Nanobody design against the HicA toxin

An arginine on one strand of the HicA toxin from Nitrosomonas nitrosa lay at the heart of the modelled site, met by two leucines and an aspartate of the starting nanobody. All structures and binding effects here came from prediction, presumably sensible estimates but never measurements.

The target sequence: MLQSWHHDTPEKYIDPLLVTEYSYTMNKADKLIEKLRNSPNGIGFTDFEAALARLGWKFDRQSGSHRLWISPKGARLPLQANGPKAKGYQVKQFLKIYDQEEKI

The starting nanobody: QVQLVESGGGLVQAGGSLRLSCAASRSTISNYIIGWYRQAPGKQRELVADISSDGSTGYADSVKGRFTIARDNAKNTAYLQMNSLKPEDTAVYYCNALSLEGEEEALWGQGTQVTVSS

In silico complex, binder last:
């Protein structure tokens, strides 16, 4: 029920349609993160590394079979492919770091 | 699960040297990436140096040429040699171990204070 008509508050009324449009629009990072949460075993290794780069992570170096990535706040994540796929537990490790860094 | 204890911090004059040690127990560090982070008052924690299991190293630009990280797997210890110390190196230094295998979270020592006086 819209309240644009009868009991005025001292504060400005915010157009519900504008707020609704704003609320349904997710940024690209939020959409990427939600995909990873829903399907951590469903991303290819190359796509996962591309996602890290898009989120501001930096590839540091390869050491043996591991590819070391550094988060925007300096956390480390060593990745190792499982054939063409990323390892689901490494995607979950990424998500834990991401969540911790967004809170700070 | 590995436990880490840092040592070697203290007060030193500018231009001096300190050697930090990160002694591990309860497990070997051979399959860990060992890193040193530092945090000065009012600043975010920053990565200073790290060393991978194969001996490869990385350094922050602010310490390149002055700091050297090393590991001795037989002694289950990693070291940070800090030369030509500057007042801006003043911070609490933390050792960090990151497992290459399994789902372990990164493990942290309690930290050691380094204070560089001018």

Numbering runs sequentially along each chain, without an antibody scheme. Target residues are labelled as HicA's, and all others belong to the nanobody. At the start, Asp50 in CDR2 formed salt bridges with the central arginine, HicA Arg76, and with HicA Arg61. CDR3 stretched from HicA His66 and Pro78 to a helix bearing HicA Tyr89, Gln93 and Lys96.

1. Gly58→Tyr in CDR2 was predicted to improve binding and became the running best. The glycine had only grazed HicA Arg61, whereas the tyrosine lay against HicA Asp60 and Ile70. Its ring probably covered surface that a residue without a side chain had left bare.

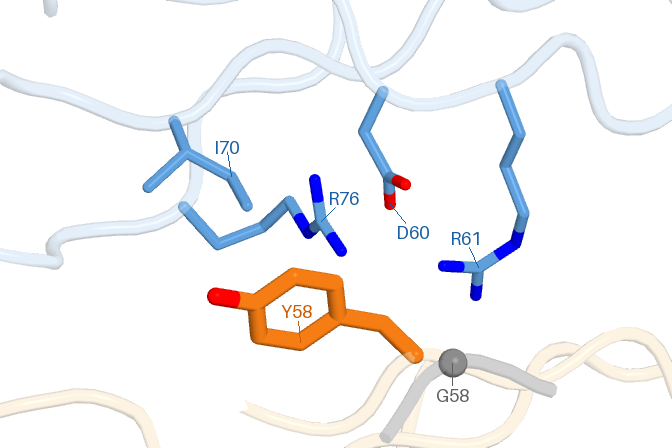
Gly58→Tyr beside HicA Asp60, Arg61, Ile70 and Arg76, with the old residue gray, the new one orange and target residues blue. Only one of the repeated predictions is pictured each time, with dashes for its possible hydrogen bonds; the text follows the consensus of the predictions, so the two can differ.

2. Ile34→Met, Leu98→Ile, Leu100→Asp and Glu105→Pro together made the modelled interaction far weaker, and the variant could not be placed reliably. Leu100 had rested against HicA His66 and Pro78, and Glu105 had paired with HicA Lys96. Charging a nonpolar contact or removing that salt bridge could have been costly, but the individual effects were inseparable.

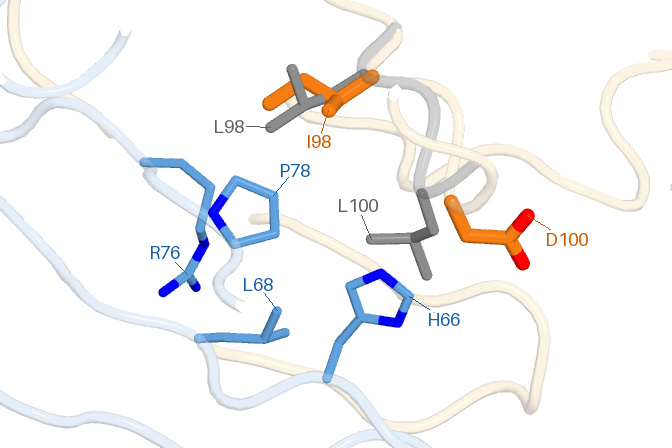
Leu100→Asp and Leu98→Ile, overlaid on the earlier pose, near HicA His66, Leu68, Arg76 and Pro78.

3. Leu98→Ile alone, in CDR3, strengthened the modelled interaction and was carried forward. Both side chains touched HicA Arg76 and Pro78, but now Ile33 in CDR1 reached that pair too, while framework Leu47 lost its contacts. Branching nearer the backbone may have let the two isoleucines fit more snugly around this patch.

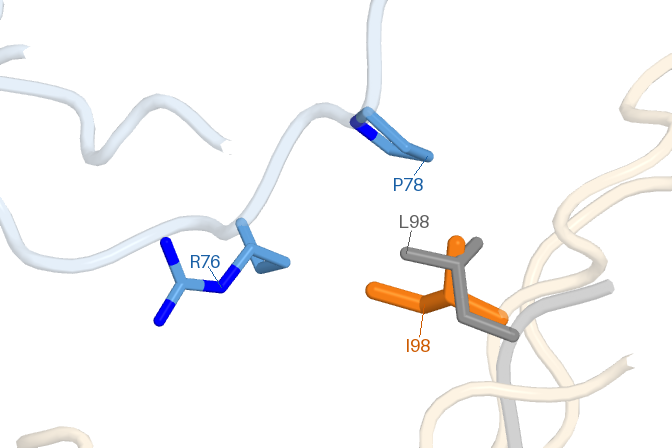
Leu98→Ile with HicA Arg76 and Pro78.

4. Tyr58→Lys was predicted to impair binding. The lysine still reached HicA Asp60 and Ile70 and even added a salt bridge to the aspartate, but Ile33 and framework Tyr37 lost contacts with HicA Arg76. An exposed ion pair on a flexible chain was apparently a poor exchange for a broad ring.

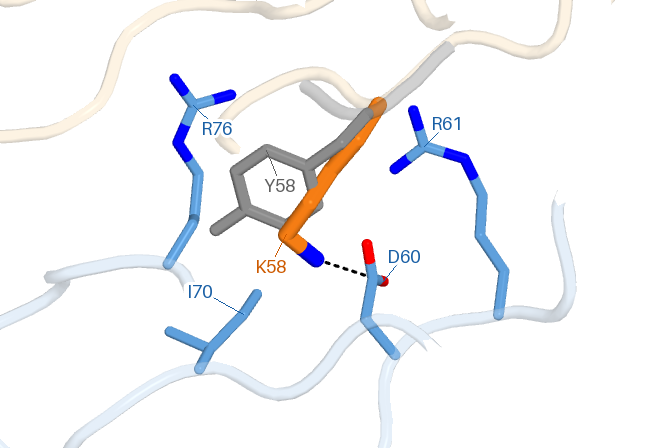
Tyr58→Lys among HicA Asp60, Arg61, Ile70 and Arg76.

5. With Leu100→Tyr in CDR3, the modelled interaction got weaker. The tyrosine kept both the backbone hydrogen bond and the packing with HicA His66, and gained a hydrogen bond to HicA Ser63. It gave up HicA Pro78, however, and Ile33 again left HicA Arg76, so the rigid ring may have disturbed the neighbouring fit.

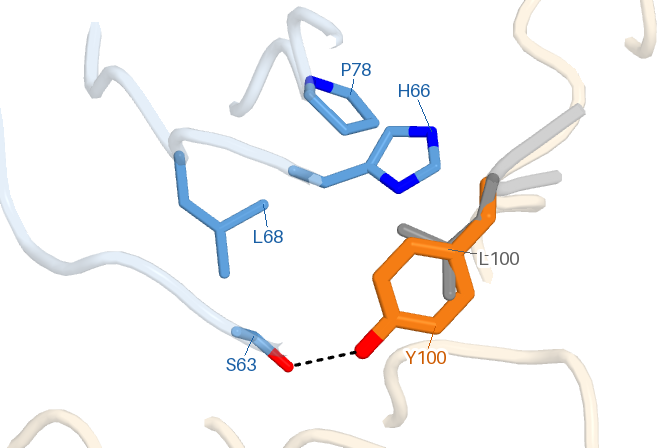
Leu100→Tyr near HicA Ser63, His66, Leu68 and Pro78.

6. Ile34→Met, Ser99→Leu, Leu100→Met and Ala106→Pro were jointly predicted to improve binding, and all four entered the running best. Positions 34 and 106 had no lasting target contact before or after, and position 99 still only brushed HicA Pro78. Met100 held HicA His66 but let go of that proline. Elsewhere, Glu101 gained a salt bridge with HicA Lys87, and Asp54 a hydrogen bond to the backbone of HicA Gly64. The loops may have settled differently, though no single mutation could be credited.

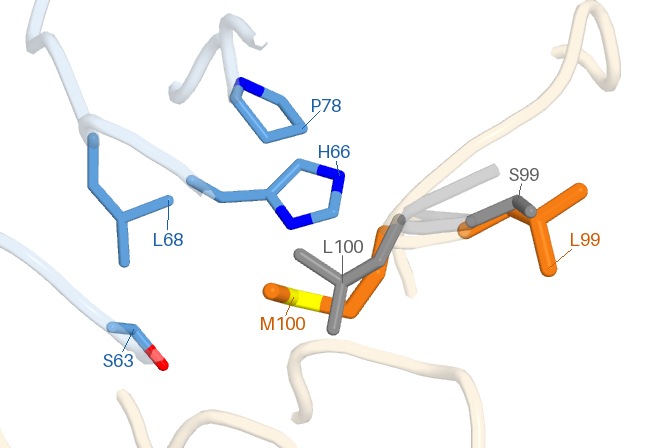
Leu100→Met and Ser99→Leu with HicA Ser63, His66, Leu68 and Pro78.

7. Combining Ile33→Tyr, Asp50→Arg, Met100→Gln and Glu105→Trp sharply impaired predicted binding and left no trustworthy model of the complex. Arg50 would have brought positive charge toward HicA Arg61 and Arg76, formerly the aspartate's partners, and Trp105 could not have kept the salt bridge to HicA Lys96. Both were plausible causes, although the packing residues at 33 and 100 changed too.

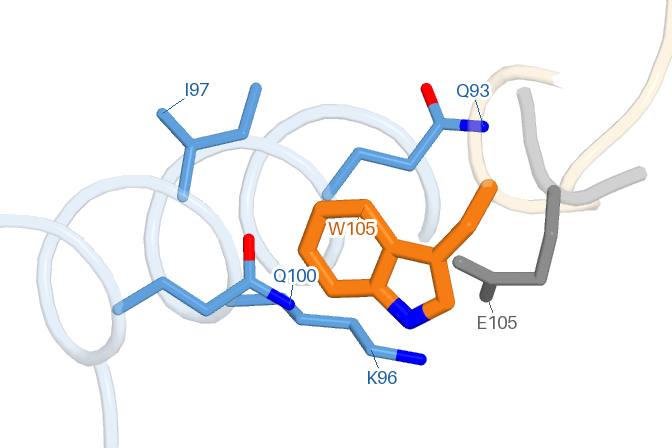
Glu105→Trp, superimposed on the earlier pose, beside HicA Gln93, Lys96, Ile97 and Gln100.

8. Met100→Asp weakened the modelled interaction. The backbone hydrogen bond to HicA His66 survived, but side-chain packing against it disappeared, as did the contact of Ile33 with HicA Arg76. A short, charged group probably could not cover the histidine as leucine and methionine had.

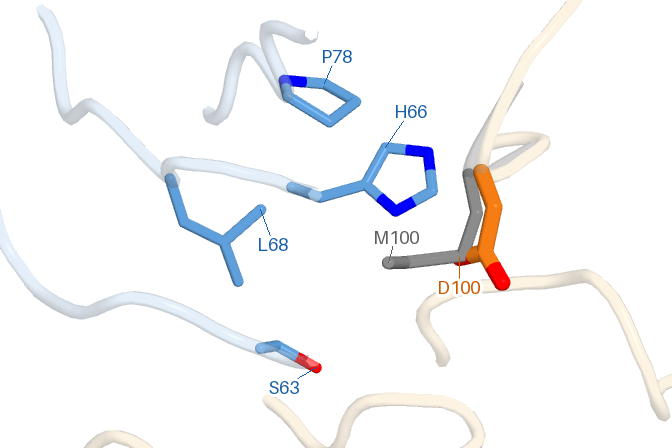
Met100→Asp near HicA Ser63, His66, Leu68 and Pro78.

9. Ile51→Val, Tyr58→Asn, Leu99→His and Gly102→Ser were predicted, as a set, to impair binding. Positions 51 and 99 stayed marginal to the interface. Asn58 retained HicA Asp60 but fell short of Ile70, and Ser102 kept the glycine's backbone hydrogen bond to HicA Gln93 but lost the one to Tyr89. Glu101 also parted from HicA Lys87. Any of these losses might have contributed.

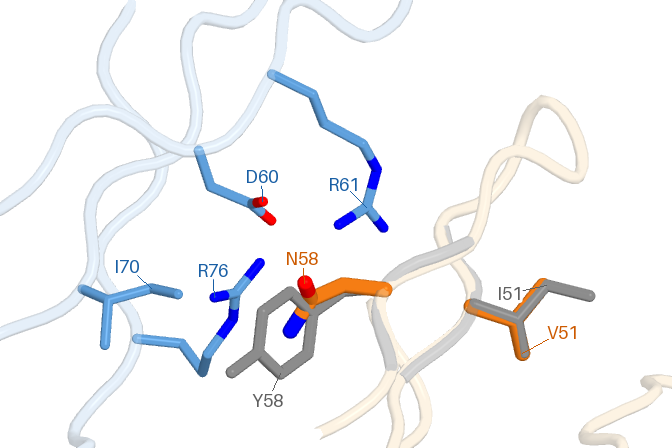
Tyr58→Asn and Ile51→Val with HicA Asp60, Arg61, Ile70 and Arg76.

10. After Ser56→Asn, Thr57→Val, Met100→Gly and Gly102→Glu, the modelled interaction was much weaker, with no dependable binding orientation. Ser56 had hydrogen-bonded to HicA Arg61, which Thr57 scarcely met. Glycine at 100 left nothing to cover HicA His66, and glutamate at 102 may have crowded the backbone's approach to HicA Tyr89 and Gln93, but neither was tested separately.

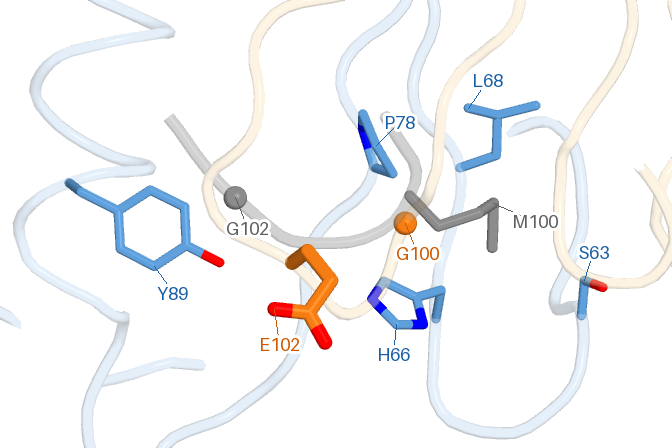
Met100→Gly and Gly102→Glu near HicA Ser63, His66, Leu68, Pro78 and Tyr89.

11. Ser56→Gly in CDR2 left predicted binding about the same and was not kept. The side-chain hydrogen bond to HicA Arg61 vanished, but the backbone one remained, and Ser52 picked up a bond to that arginine. The hydroxyl seemed dispensable, perhaps because its neighbour compensated.

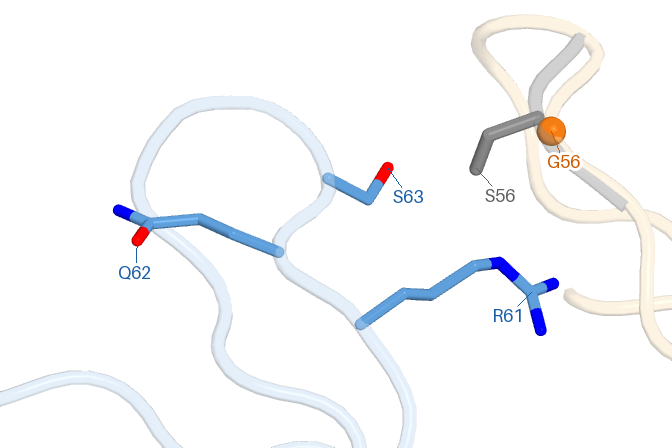
Ser56→Gly beside HicA Arg61, Gln62 and Ser63.

12. Thr57→Tyr, also in CDR2, made no clear difference to the modelled interaction, and the running best stood. Both residues merely skirted HicA Arg61, while Ser52 switched its hydrogen bond from HicA Ser63 to that arginine. The added ring evidently found little to rest against.

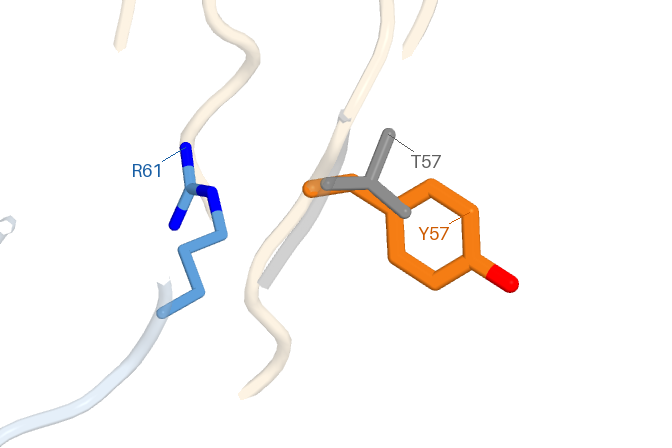
Thr57→Tyr with HicA Arg61.

13. Ile33→Tyr on its own was predicted to impair binding. The tyrosine still touched HicA Leu68 and Pro78, but traded packing against HicA Arg76 for a backbone hydrogen bond. Tyr37, Leu47 and Asp50 gained contact with that arginine, while Ser52 and Asp54 lost contacts with HicA Ser63. The larger side chain may have nudged CDR2 out of position.

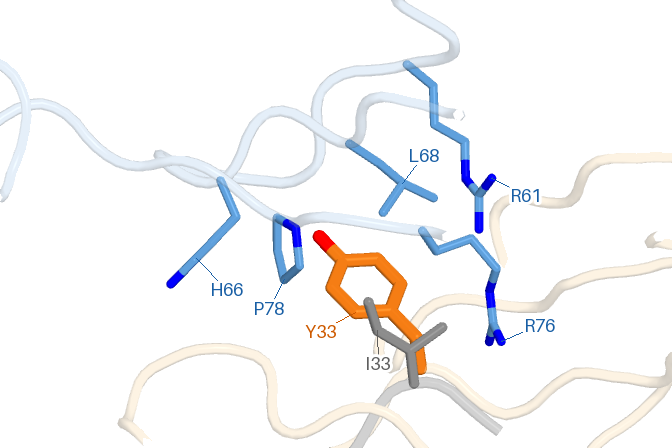
Ile33→Tyr among HicA Arg61, His66, Leu68, Arg76 and Pro78.

14. Glu101→Asp in CDR3 left the modelled interaction essentially unchanged and was set aside. The shorter acid gave up the salt bridge to HicA Lys87 and instead leaned against HicA His66, with a hydrogen bond. The two arrangements appeared comparable, suggesting that this salt bridge was replaceable.

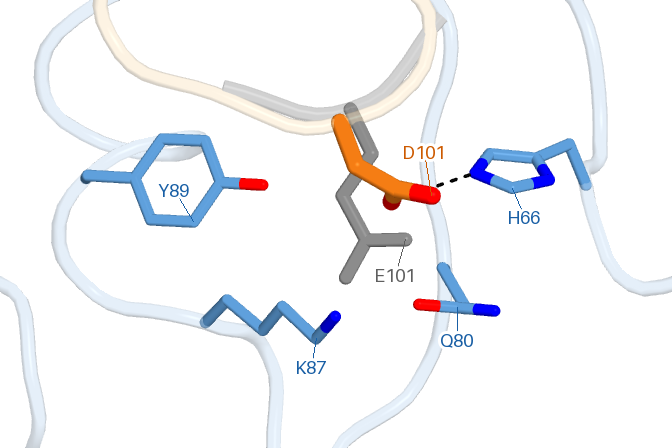
Glu101→Asp near HicA His66, Gln80, Lys87 and Tyr89.

15. For Ser56→Thr, predicted binding held level, so serine stayed. Threonine reproduced the backbone and side-chain hydrogen bonds to HicA Arg61, and its extra methyl group brought no new contact.

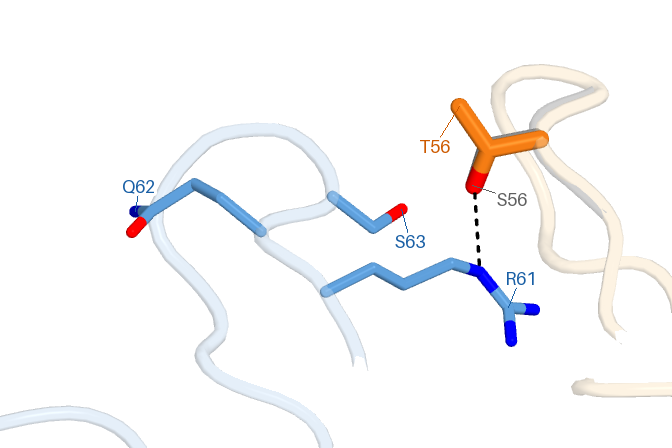
Ser56→Thr beside HicA Arg61, Gln62 and Ser63.

16. Asp50→Trp, Ile51→Glu, Gly102→Lys and Glu104→Gln were predicted to impair binding severely, and no convincing complex emerged. Tryptophan removed the charge that had paired with HicA Arg61 and Arg76, and lysine added bulk where glycine had approached the target's helix. These seemed likelier causes than the mutations at 51 and 104, which had only skimmed the target.

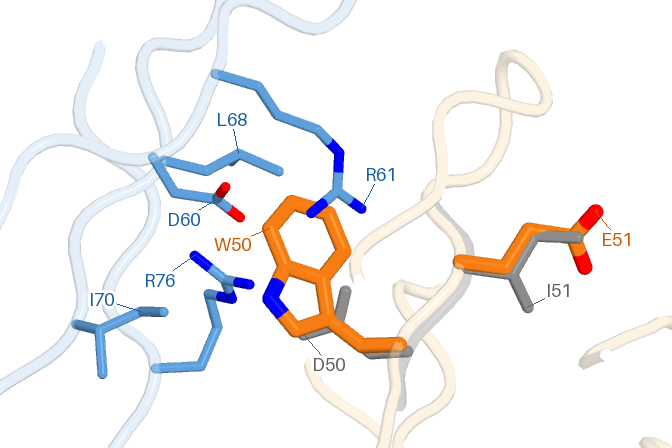
Asp50→Trp and Ile51→Glu, laid onto the earlier pose, near HicA Asp60, Arg61, Leu68, Ile70 and Arg76.

17. Ile51→Glu alone had no appreciable effect on predicted binding and was not adopted. Like isoleucine, the glutamate hardly reached HicA Arg61, and no salt bridge formed. This pointed to the other three mutations, or to the combination, as the source of the previous trial's loss.

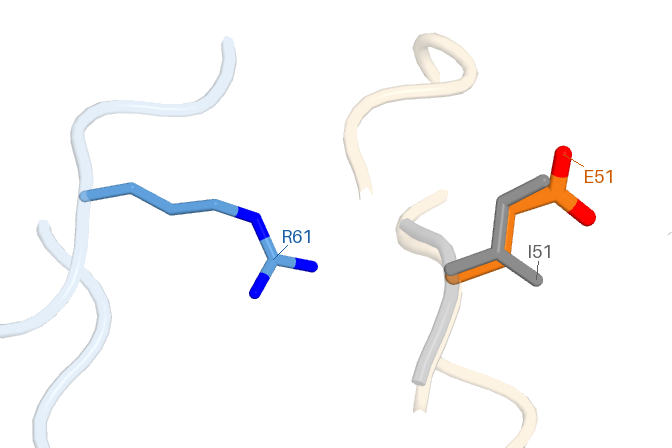
Ile51→Glu with HicA Arg61.

The best design overall came from trial 6 and carried Ile34→Met, Gly58→Tyr, Leu98→Ile, Ser99→Leu, Leu100→Met and Ala106→Pro. It was predicted to bind far better than the starting nanobody, with a confidently modelled interface.

Its sequence: QVQLVESGGGLVQAGGSLRLSCAASRSTISNYIMGWYRQAPGKQRELVADISSDGSTYYADSVKGRFTIARDNAKNTAYLQMNSLKPEDTAVYYCNAILMEGEEEPLWGQGTQVTVSS

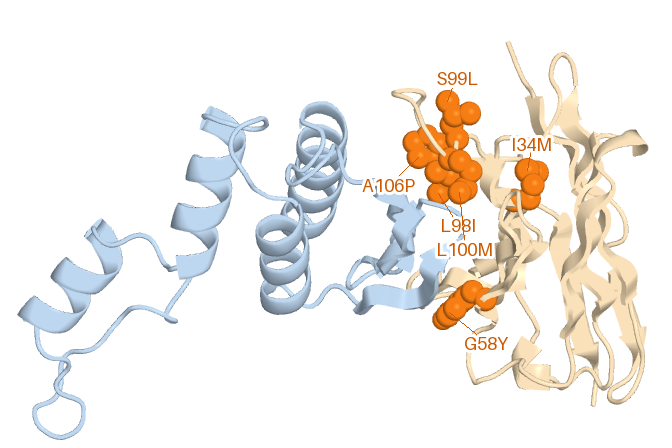
The final complex, with HicA pale blue, the nanobody pale orange and the side chains that differ from the start as orange spheres.

Against this target, the predictions favored compact, branched hydrophobic residues at 33 and 98 around HicA Leu68, Arg76 and Pro78, a tyrosine at 58 over HicA Asp60 and Ile70, and a nonpolar chain such as methionine or leucine at 100 against HicA His66. They also supported keeping Asp50 for HicA Arg61 and Arg76, Glu105 for HicA Lys96, and Gly102 beside the helix, although those positions were changed only in combinations. Positions 51, 56, 57 and 101 tolerated the single substitutions tried. The predictions argued against tyrosine at 33 or 100, aspartate at 100 and lysine at 58, and a new salt bridge or hydrogen bond did not make up for disturbed packing around HicA Arg76.